Designing a small helical binder for phosphoglycerate mutase

The starting design is a 94-residue minibinder that lays its first two helices against 2,3-bisphosphoglycerate-dependent phosphoglycerate mutase from Actinomycetes. All structures and effects on binding described here come from computation, not measurement.

Target sequence: MSGALVLLRHGESTTNQAGTFTGLVDVPLTSRGEEQARQAGRLLAAHHVIPDLILTSTLQRAVHTADLVSDVLGRDIPTTAVWEFNERNYGALTGMTKAAARAALGEVEYMRLRRSRDGRPAPMPLRQWLTLRRSPALRGLGRAAVRRTEALSDVITRIRPVLHDRLFPAVAAGRMVLVVAHGNSLRALCACIDDLSDAELAELNLPTGQPLLYRPNGAGSLQPRGGKYLDPASHHAAALVAAEGGT

Starting binder: SKSKKDKKKEFEEIMEEVLEEIYDEIKEAKKSGNPESAPELIEKMLQELVDIIAEILNLSEEEKKELEKELMKMANMDPDELLKYLKKLFKKLA

Co-folded model of the target and the binder:
């Protein structure tokens, strides 16, 4: 049997509900987010896509989503946290509402920072950064894992080695791998898998709780380009995310 | 409550992390040629450092202003000399 790679954005978090930039702030799932995680597990079961390995970020919303998937599948699946899958660090924007950031920056700069590959927010203040580094999900990670800001290109740079050194080999060896991560960390991973252009990346939106499937292509990479959602309704969910201003 | 020894160790750990971050910011600013580079970024970080030290050590407003004056003199200092100076200062303050 050939392997597979399934990408899953965590369920709705409290800061998704609030419309704020979260990044590396370690917030919980909402009740709706927990149900999204359980539904993702049921969808995996229904399609016979049963992970034998789960990789998460270190952040509780991803870890909790993964735990709920395993619970629904009725399996104790080996699960490892991988800091390279942590969400994009939004620097000084962290904790601001998207509305406040848009008002402060203006539309052009706001969209450049949110959607471009190389837009990098100003660094977060040192006190905020020191507090963040000491949070349970991040303490003990090296300095590269908790910088003061990131462009999406920085996220791509940290994720690419994990794709090539861990994900591709595992899938090529026939493993069923589930990655549970975040809106922009998964956009970065898709950019690596599909070699997305700047324009394609800017338009990519990932809904919470919707499994996206890739399979080996026999040539050392993955197919189809863009993956395949297990639930066709996921395309509607992605369109709604785009209409609300994007992932 | 924490002992004197524990508070000193915590201060030293925080200051070491801040020193490493300051060094990395200076190094990155030199490489990038960023218009907001070295002097402005260093000054902002030194001001933030004053605030952090003042809170940890419970400095009076007068002590905080004196620290601020001292650190702002260093904003244009050679990066390696700045780091040596800050290390010495942190030992004195601990």
């Amino acid at each position: 049997m050939s392997g597979a790679l399934v990408l899953l954005r965590h369920g709705e978090s409290t800061t998704n509900q609030a419309g704020t930039f979260t990044g590396l702030v370690d917030v919980p799932l909402t009740s709706r987010g927990e149900e999204q995680a359980r539904q993702a597990g049921r969808l995996l079961a229904a399609h016979h896509v049963i992970p034998d390995l789960i990789l998460t970020s270190t952040l509780q919303r991803a870890v909790h989503t993964a735990d709920l998937v395993s619970d629904v599948l009725g399996r104790d699946i080996p699960t490892t946290a991988v800091w390279e899958f942590n969400e994009r660090n939004y620097g000084a924007l962290t904790g601001m509402t998207k509305a406040a950031a848009r008002a402060a920056l203006g539309e052009v700069e706001y969209m450049r920072l949110r959607r471009s590959r190389d837009g990098r927010p100003a660094p977060m203040p040192l006190r905020q950064w020191l507090t963040l580094r000491r949070s349970p999900a991040l303490r003990g990670l090296g300095r590269a894992a908790v910088r003061r800001t990131e462009a999406l290109s920085d996220v791509i740079t940290r994720i690419r080695p994990v794709l090539h050194d861990r994900l591709f080999p595992a899938v090529a060896a026939g493993r069923m791998v589930l990655v549970v991560a975040h809106g922009n960390s998964l956009r970065a991973l898709c950019a690596c898998i599909d070699d997305l252009s700047d324009a394609e990346l800017a338009e990519l939106n990932l809904p919470t709780g919707q499994p996206l499937l890739y399979r080996p292509n026999g040539a050392g990479s993955l197919q189809p380009r863009g993956g395949k959602y297990l639930d066709p309704a996921s395309h509607h969910a992605a369109a709604l995310v785009a209409a609300e201003g994007g992932t | 409550s924490k002992s004197k020894k524990d508070k000193k160790k915590e201060f030293e750990e925080i200051m070491e992390e801040v020193l490493e971050e300051i060094y990395d910011e200076i190094k990155e600013a030199k490489k990038s040629g960023n218009p907001e580079s070295a002097p402005e970024l260093i000054e902002k970080m030194l001001q933030e450092l004053v605030d952090i030290i003042a809170e940890i050590l419970n400095l009076s407003e007068e002590e905080k202003k004196e620290l601020e004056k001292e650190l702002m003199k260093m904003a244009n200092m050679d990066p390696d000399e700045l780091l040596k100076y800050l290390k010495k200062l942190f030992k004195k303050l601990a």

The target presents a helix carrying L126, R127, W129, L130, R133 and R134, and a loop carrying R143, R147 and R148. From the binder's first helix, I14 and V18 rest on target L130, while E17, E20, E21, D24 and E25 form salt bridges with arginines. From its second helix, M45, E48 and I52 gather around target L126, and D51 and E55 engage R127. Changes are always to the binder, and each variant is compared with the working design, the best one so far.

Introduce I14E and E25D, and what you get is a predicted decline in binding. Position 14 trades its nonpolar contact with target L130 for a salt bridge to R134, while binder E17 loses its own bridge to that arginine. The shorter D25 still reaches target R148, though binder E48 no longer does. The new charge may merely compete with E17 while uncovering a leucine, but the two changes cannot be separated.

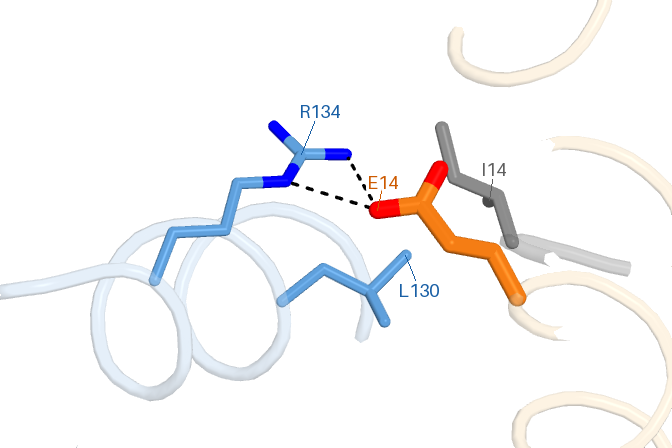
I14E beside target L130 and R134, with the old side chain gray, the new one orange and target residues blue. These views use one predicted model apiece and draw its polar contacts as dashes; a bond that most other predictions lack is treated as absent in the text.

Against the working design, the variant with E13A and E55L roughly ties on predicted affinity. Position 13 has no lasting contact in either form. L55 lies against target R127 where the glutamate formed a salt bridge, and binder M45 loses touch with L126. Arginine has a nonpolar stem, so leucine may be a fair substitute here. Neither change is kept.

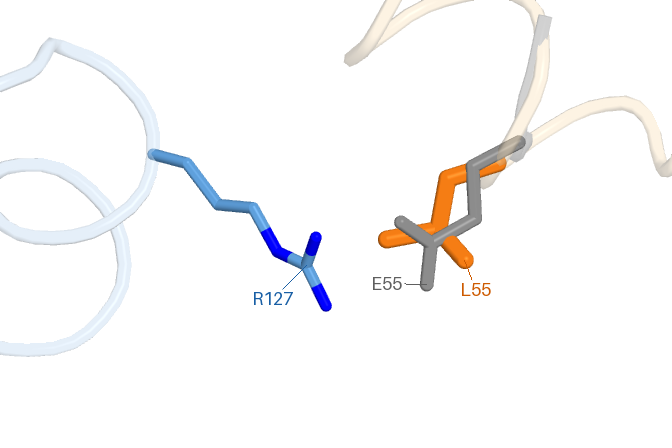
E55L beside target R127.

The variant combining I14L, V18T, E25A and M45V shows a large loss of predicted affinity, and cannot be placed reliably on the target. The original residues covered target L130 and L126 and paired with R148. Disturbing all of these together may be too much, but no single change can be blamed.

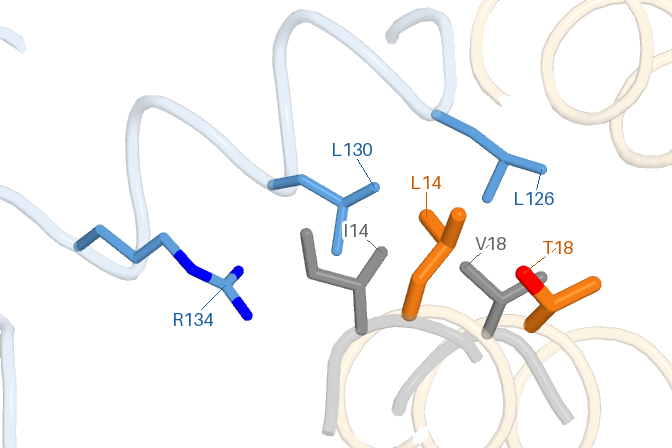
I14L and V18T, laid onto the earlier pose, near target L126, L130 and R134.

With E21H, modelled affinity is lower than that of the working design. E21 lay against target W129 and R148 and formed a salt bridge with R143. Histidine touches W129 and R143 but, being mostly uncharged, forms no bridge. Binder E25 settles against R148, and M45 leaves L126. In this setting, the ring apparently does not repay what is lost.

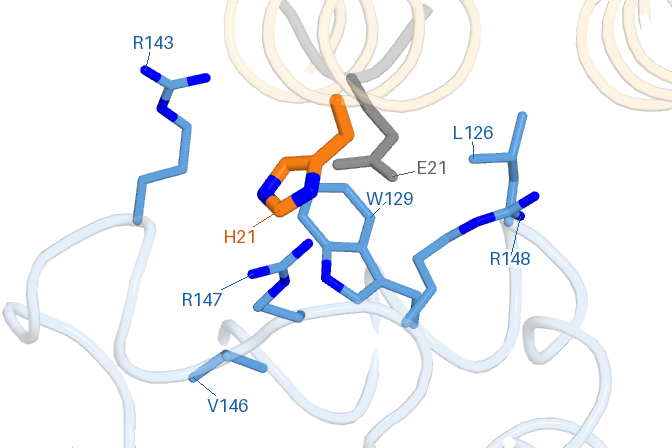
E21H among target W129, R143, R147 and R148.

Once E20Q and E55Y are introduced, the predicted interaction weakens. E20 held target R143 through a salt bridge, a backbone hydrogen bond and close contact, whereas Q20 only grazes it. Y55 rests on R127 without the former charge pairing, and binder I22 gains contact with L126. Giving up both bridges may be the cost, though neither change is tested alone.

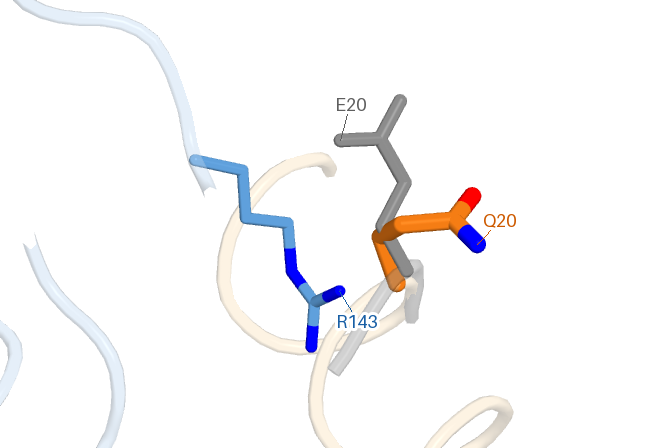
E20Q beside target R143.

Introduce E48L, and what you get is a steep decline in predicted binding, with no dependable placement of the binder. E48 touched target P125 and L126, paired with R148 and accepted a hydrogen bond from the backbone of L126. A leucine side chain cannot form that bond, so a plausible inference is that this position needs a polar tip.

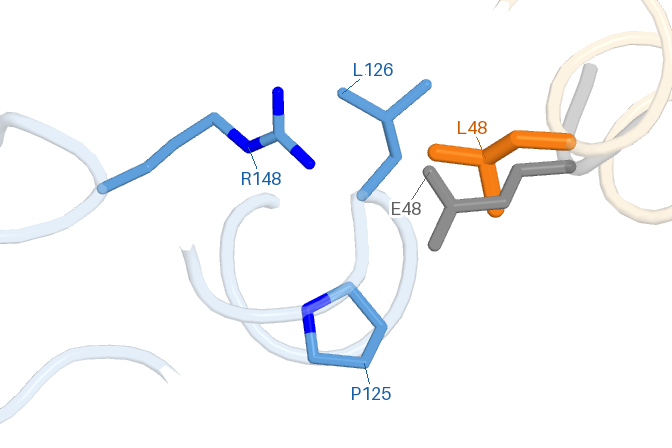
E48L, laid onto the earlier pose, near target P125, L126 and R148.

Against the working design, the M45L variant wins on predicted affinity. Methionine rested on target L126, while leucine only brushes L126 and R148, and binder I22 now meets L126. The more compact side chain may let the neighboring helix settle onto the target, although the contacts alone do not establish this. M45L enters the working design.

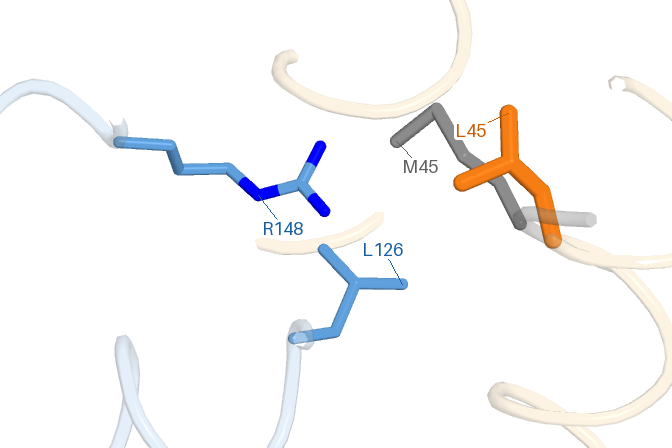
M45L near target L126 and R148.

The variant carrying I14V, E17R, E20K and E25Q suffers a large predicted loss, and its position on the target becomes uncertain. The three glutamates had paired with target R133, R134, R143 and R148. Two now carry positive charge and the third is neutral, so repulsion is a likely contributor. The effect of shortening I14, which covered L130, is hidden among the rest.

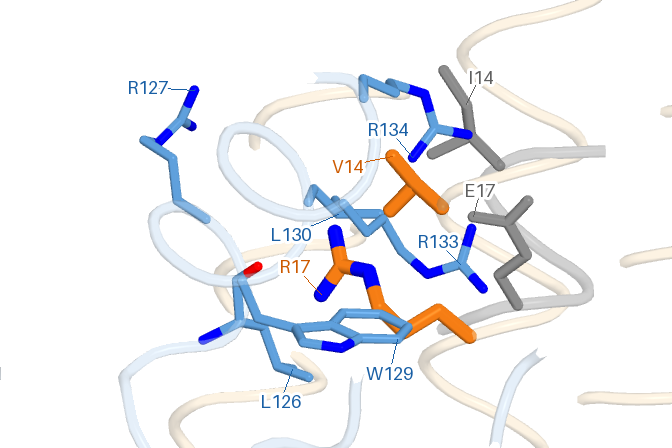
E17R and I14V, laid onto the earlier pose, near target W129, L130, R133 and R134.

With E17D and E21H together, computed affinity is lower. The shorter D17 keeps the salt bridge to target R133 but loses R134 and W129. H21 stays against W129 and R148 and hydrogen-bonds to the latter, yet the bridge to R143 is gone, and binder E55 lies less closely on R127. The result resembles that of E21H alone, so it says little about D17.

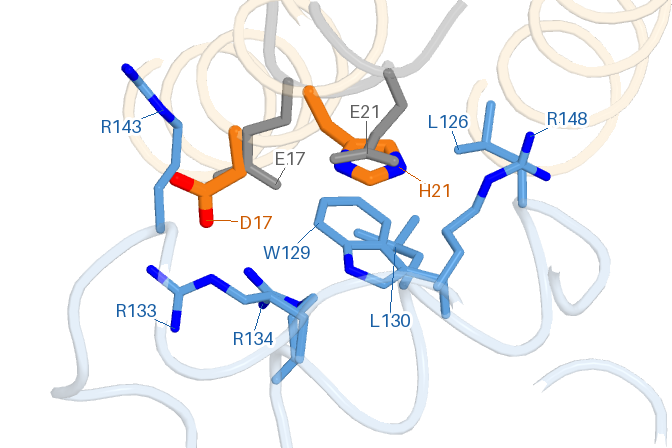
E21H and E17D near target W129, R133, R134, R143 and R148.

Once E25I, E48V, I52W and E55Y are introduced, the modelled interaction weakens sharply, leaving no trustworthy arrangement to inspect. The changes remove the acids facing target R148 and R127, and put a bulky ring where I52 met L126 and L130. Valine, like leucine, also cannot bond to the L126 backbone from position 48, which may be enough to account for the result.

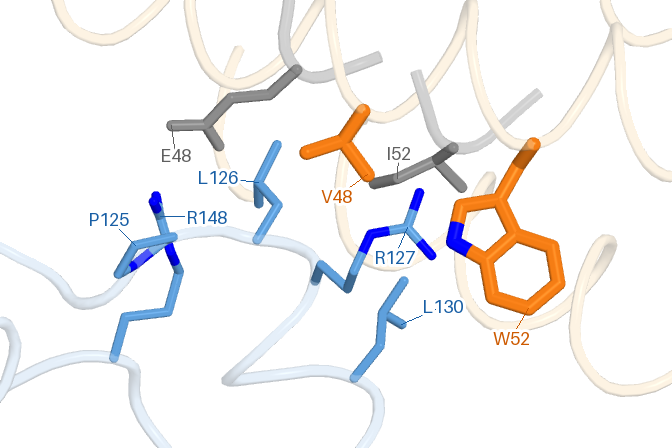
E48V and I52W, laid onto the earlier pose, near target P125, L126, R127 and L130.

Introduce E17R, V18R, D51Y and E55R, and what you get is much poorer predicted binding. The binder sits differently, and none of these positions keeps a stable contact. Previously E17 paired with target R133 and R134, V18 covered L130, and D51 and E55 held R127. Three added arginines probably suit this positively charged surface badly.

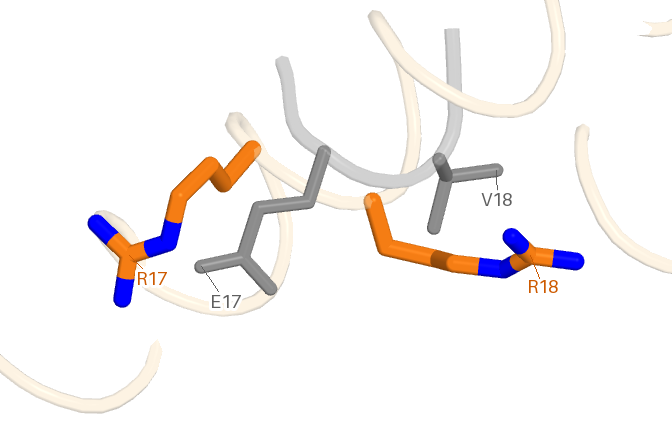
E17R and V18R, with the old binder laid onto the new pose and no target residue close enough to draw.

Against the working design, the E55K variant is about level on predicted affinity. Lysine replaces a salt bridge to target R127 with a nearby like charge, and binder D51 loses its backbone hydrogen bond to R127, while E17 gains contact with R133. That even charge reversal is tolerated suggests the bridge at 55 contributes little. The change is set aside.

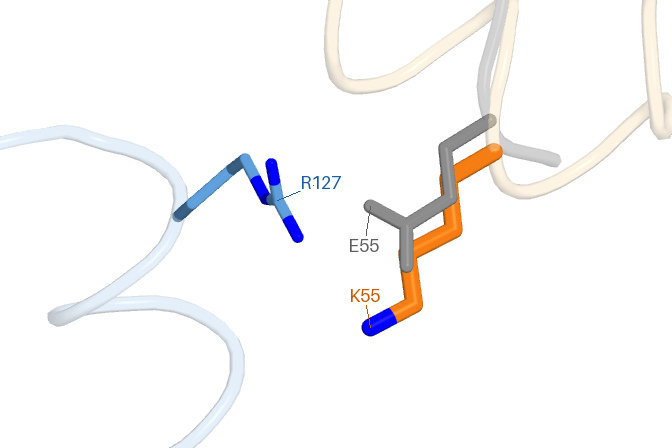
E55K beside target R127.

The variant with E20N and E21H comes out near parity in predicted affinity. Both salt bridges to target R143 disappear, as does the backbone hydrogen bond, but N20 rests against R143 and H21 lies against W129, R147 and R148. Binder I14 and E25 gain contact with R134 and R148 respectively, while E17 leaves W129. Histidine thus seems easier to accommodate beside asparagine than beside glutamate. The working design stays as it is.

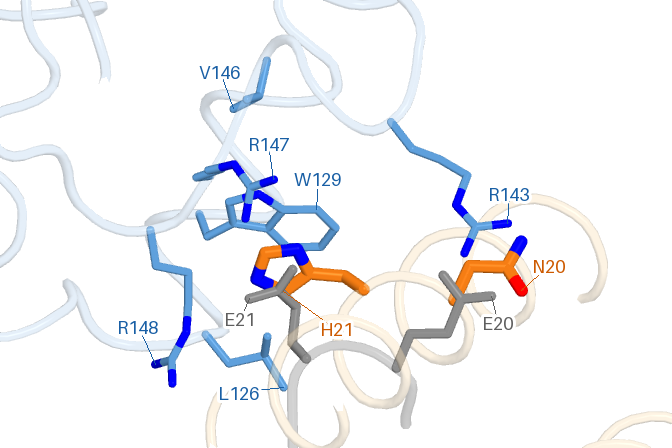
E21H and E20N near target W129, R143, R147 and R148.

With E20N, E48Q, D51G and Y85K, modelled affinity is higher. N20 gives up the glutamate's bonds to target R143 and touches it only lightly. Q48 loses P125 but preserves both the contact with L126 and the hydrogen bond to its backbone, as an amide can. G51 no longer engages R127, and position 85, on the fourth helix, has no regular contact before or after. These contacts do not explain the gain, and no change earns individual credit. All four are carried forward.

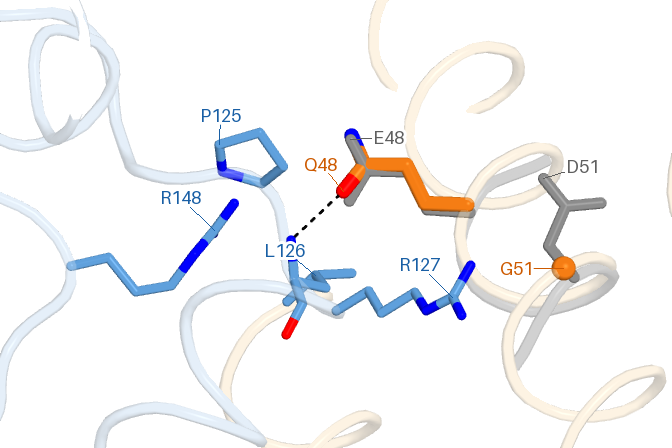
E48Q and D51G near target P125, L126, R127 and R148.

Once E12L and E21H are introduced, the predicted interaction strengthens. Position 12 stays off the interface. H21 keeps target W129 and R148 while giving up L126 and the bridge to R143. Around it, binder V18 gains contact with L126, N20 with R143 and E25 with R148. Histidine again fares better with N20 present, perhaps because its neighbors fit more closely, although L12 or the other accumulated changes may contribute. Both changes join the working design.

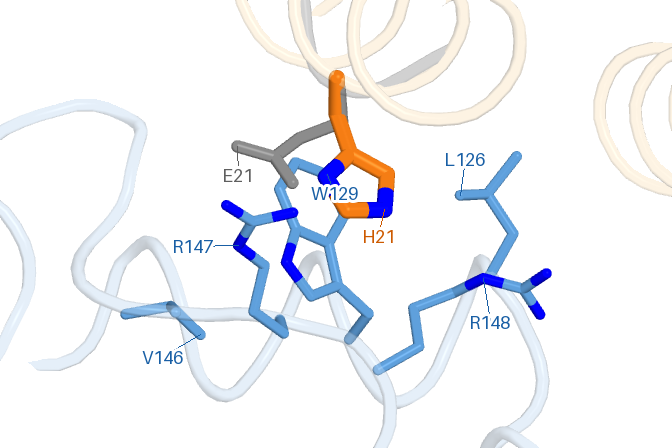
E21H, with the old binder laid onto the new pose, near target L126, W129, R147 and R148.

Introduce I14D, L41Q, Q48M and I52W, and what you get is a severe decline in predicted binding, with no credible docked position. D14 puts charge where isoleucine covered target L130, and M48 lacks the amide that bonded to the L126 backbone. W52 adds bulk at the contact with L126 and R127, while Q41 replaces a leucine that only skimmed R148. Several of these could be responsible.

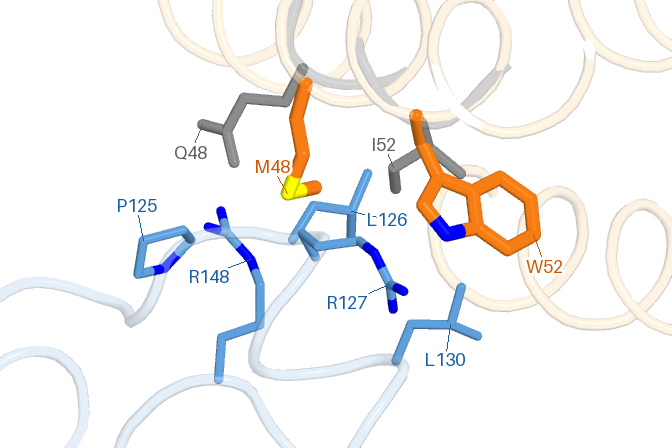
I52W and Q48M, laid onto the earlier pose, near target P125, L126, R127 and L130.

Against the working design, the E17D variant essentially ties on predicted affinity. Aspartate keeps the salt bridge to target R134, so either length of acid appears to serve in this setting. The change is not kept.

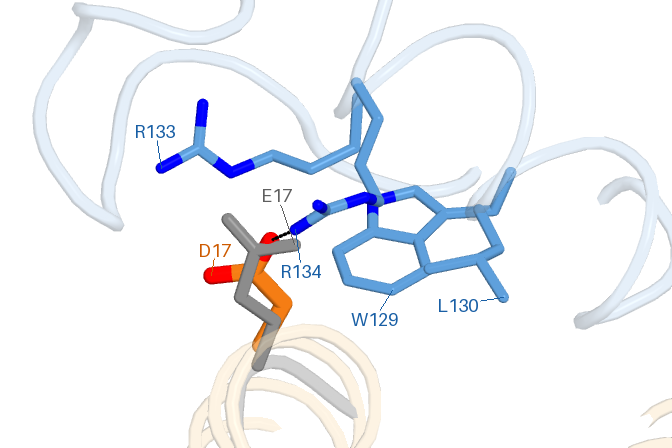
E17D near target R133 and R134.

The best design overall carries E12L, E20N, E21H, M45L, E48Q, D51G and Y85K. Its interface is modelled with confidence, and it is predicted to bind far better than the starting design.

Final binder: SKSKKDKKKEFLEIMEEVLNHIYDEIKEAKKSGNPESAPELIEKLLQQLVGIIAEILNLSEEEKKELEKELMKMANMDPDELLKKLKKLFKKLA

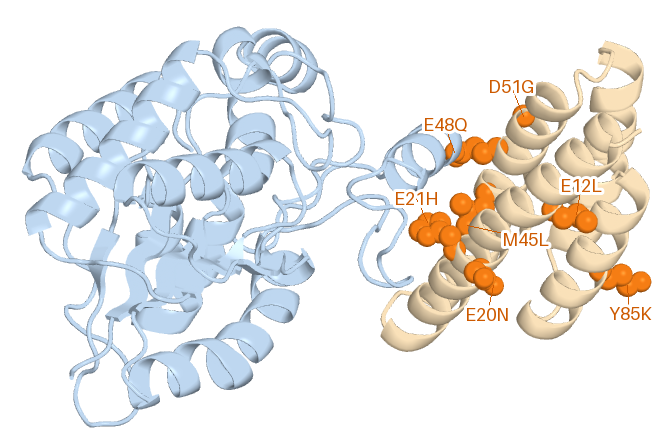
The final complex, with the target pale blue, the binder pale orange and side chains that differ from the start as orange spheres.

For this target, the predictions favor a nonpolar center bordered by acids. Binder I14, V18, I22 and I52 cover target L126 and L130, and leucine is preferred to methionine at 45. Position 48 appears to need a side chain that hydrogen-bonds to the L126 backbone, with glutamine or glutamate both serving. Around this center, E17 pairs with target R134, D24 with R143, E25 with R148 and E28 with R147. Not every arginine needs an acid, since position 55 tolerates leucine or lysine, and H21 suits W129 and R148 in designs that also carry N20.

The predictions argue against a nonpolar residue at 48, and against H21 while E20 remains. On the weaker evidence of combined changes, they also discourage charge at 14 or 18, tryptophan at 52, and positive residues at 17 or 20 facing the target's arginines.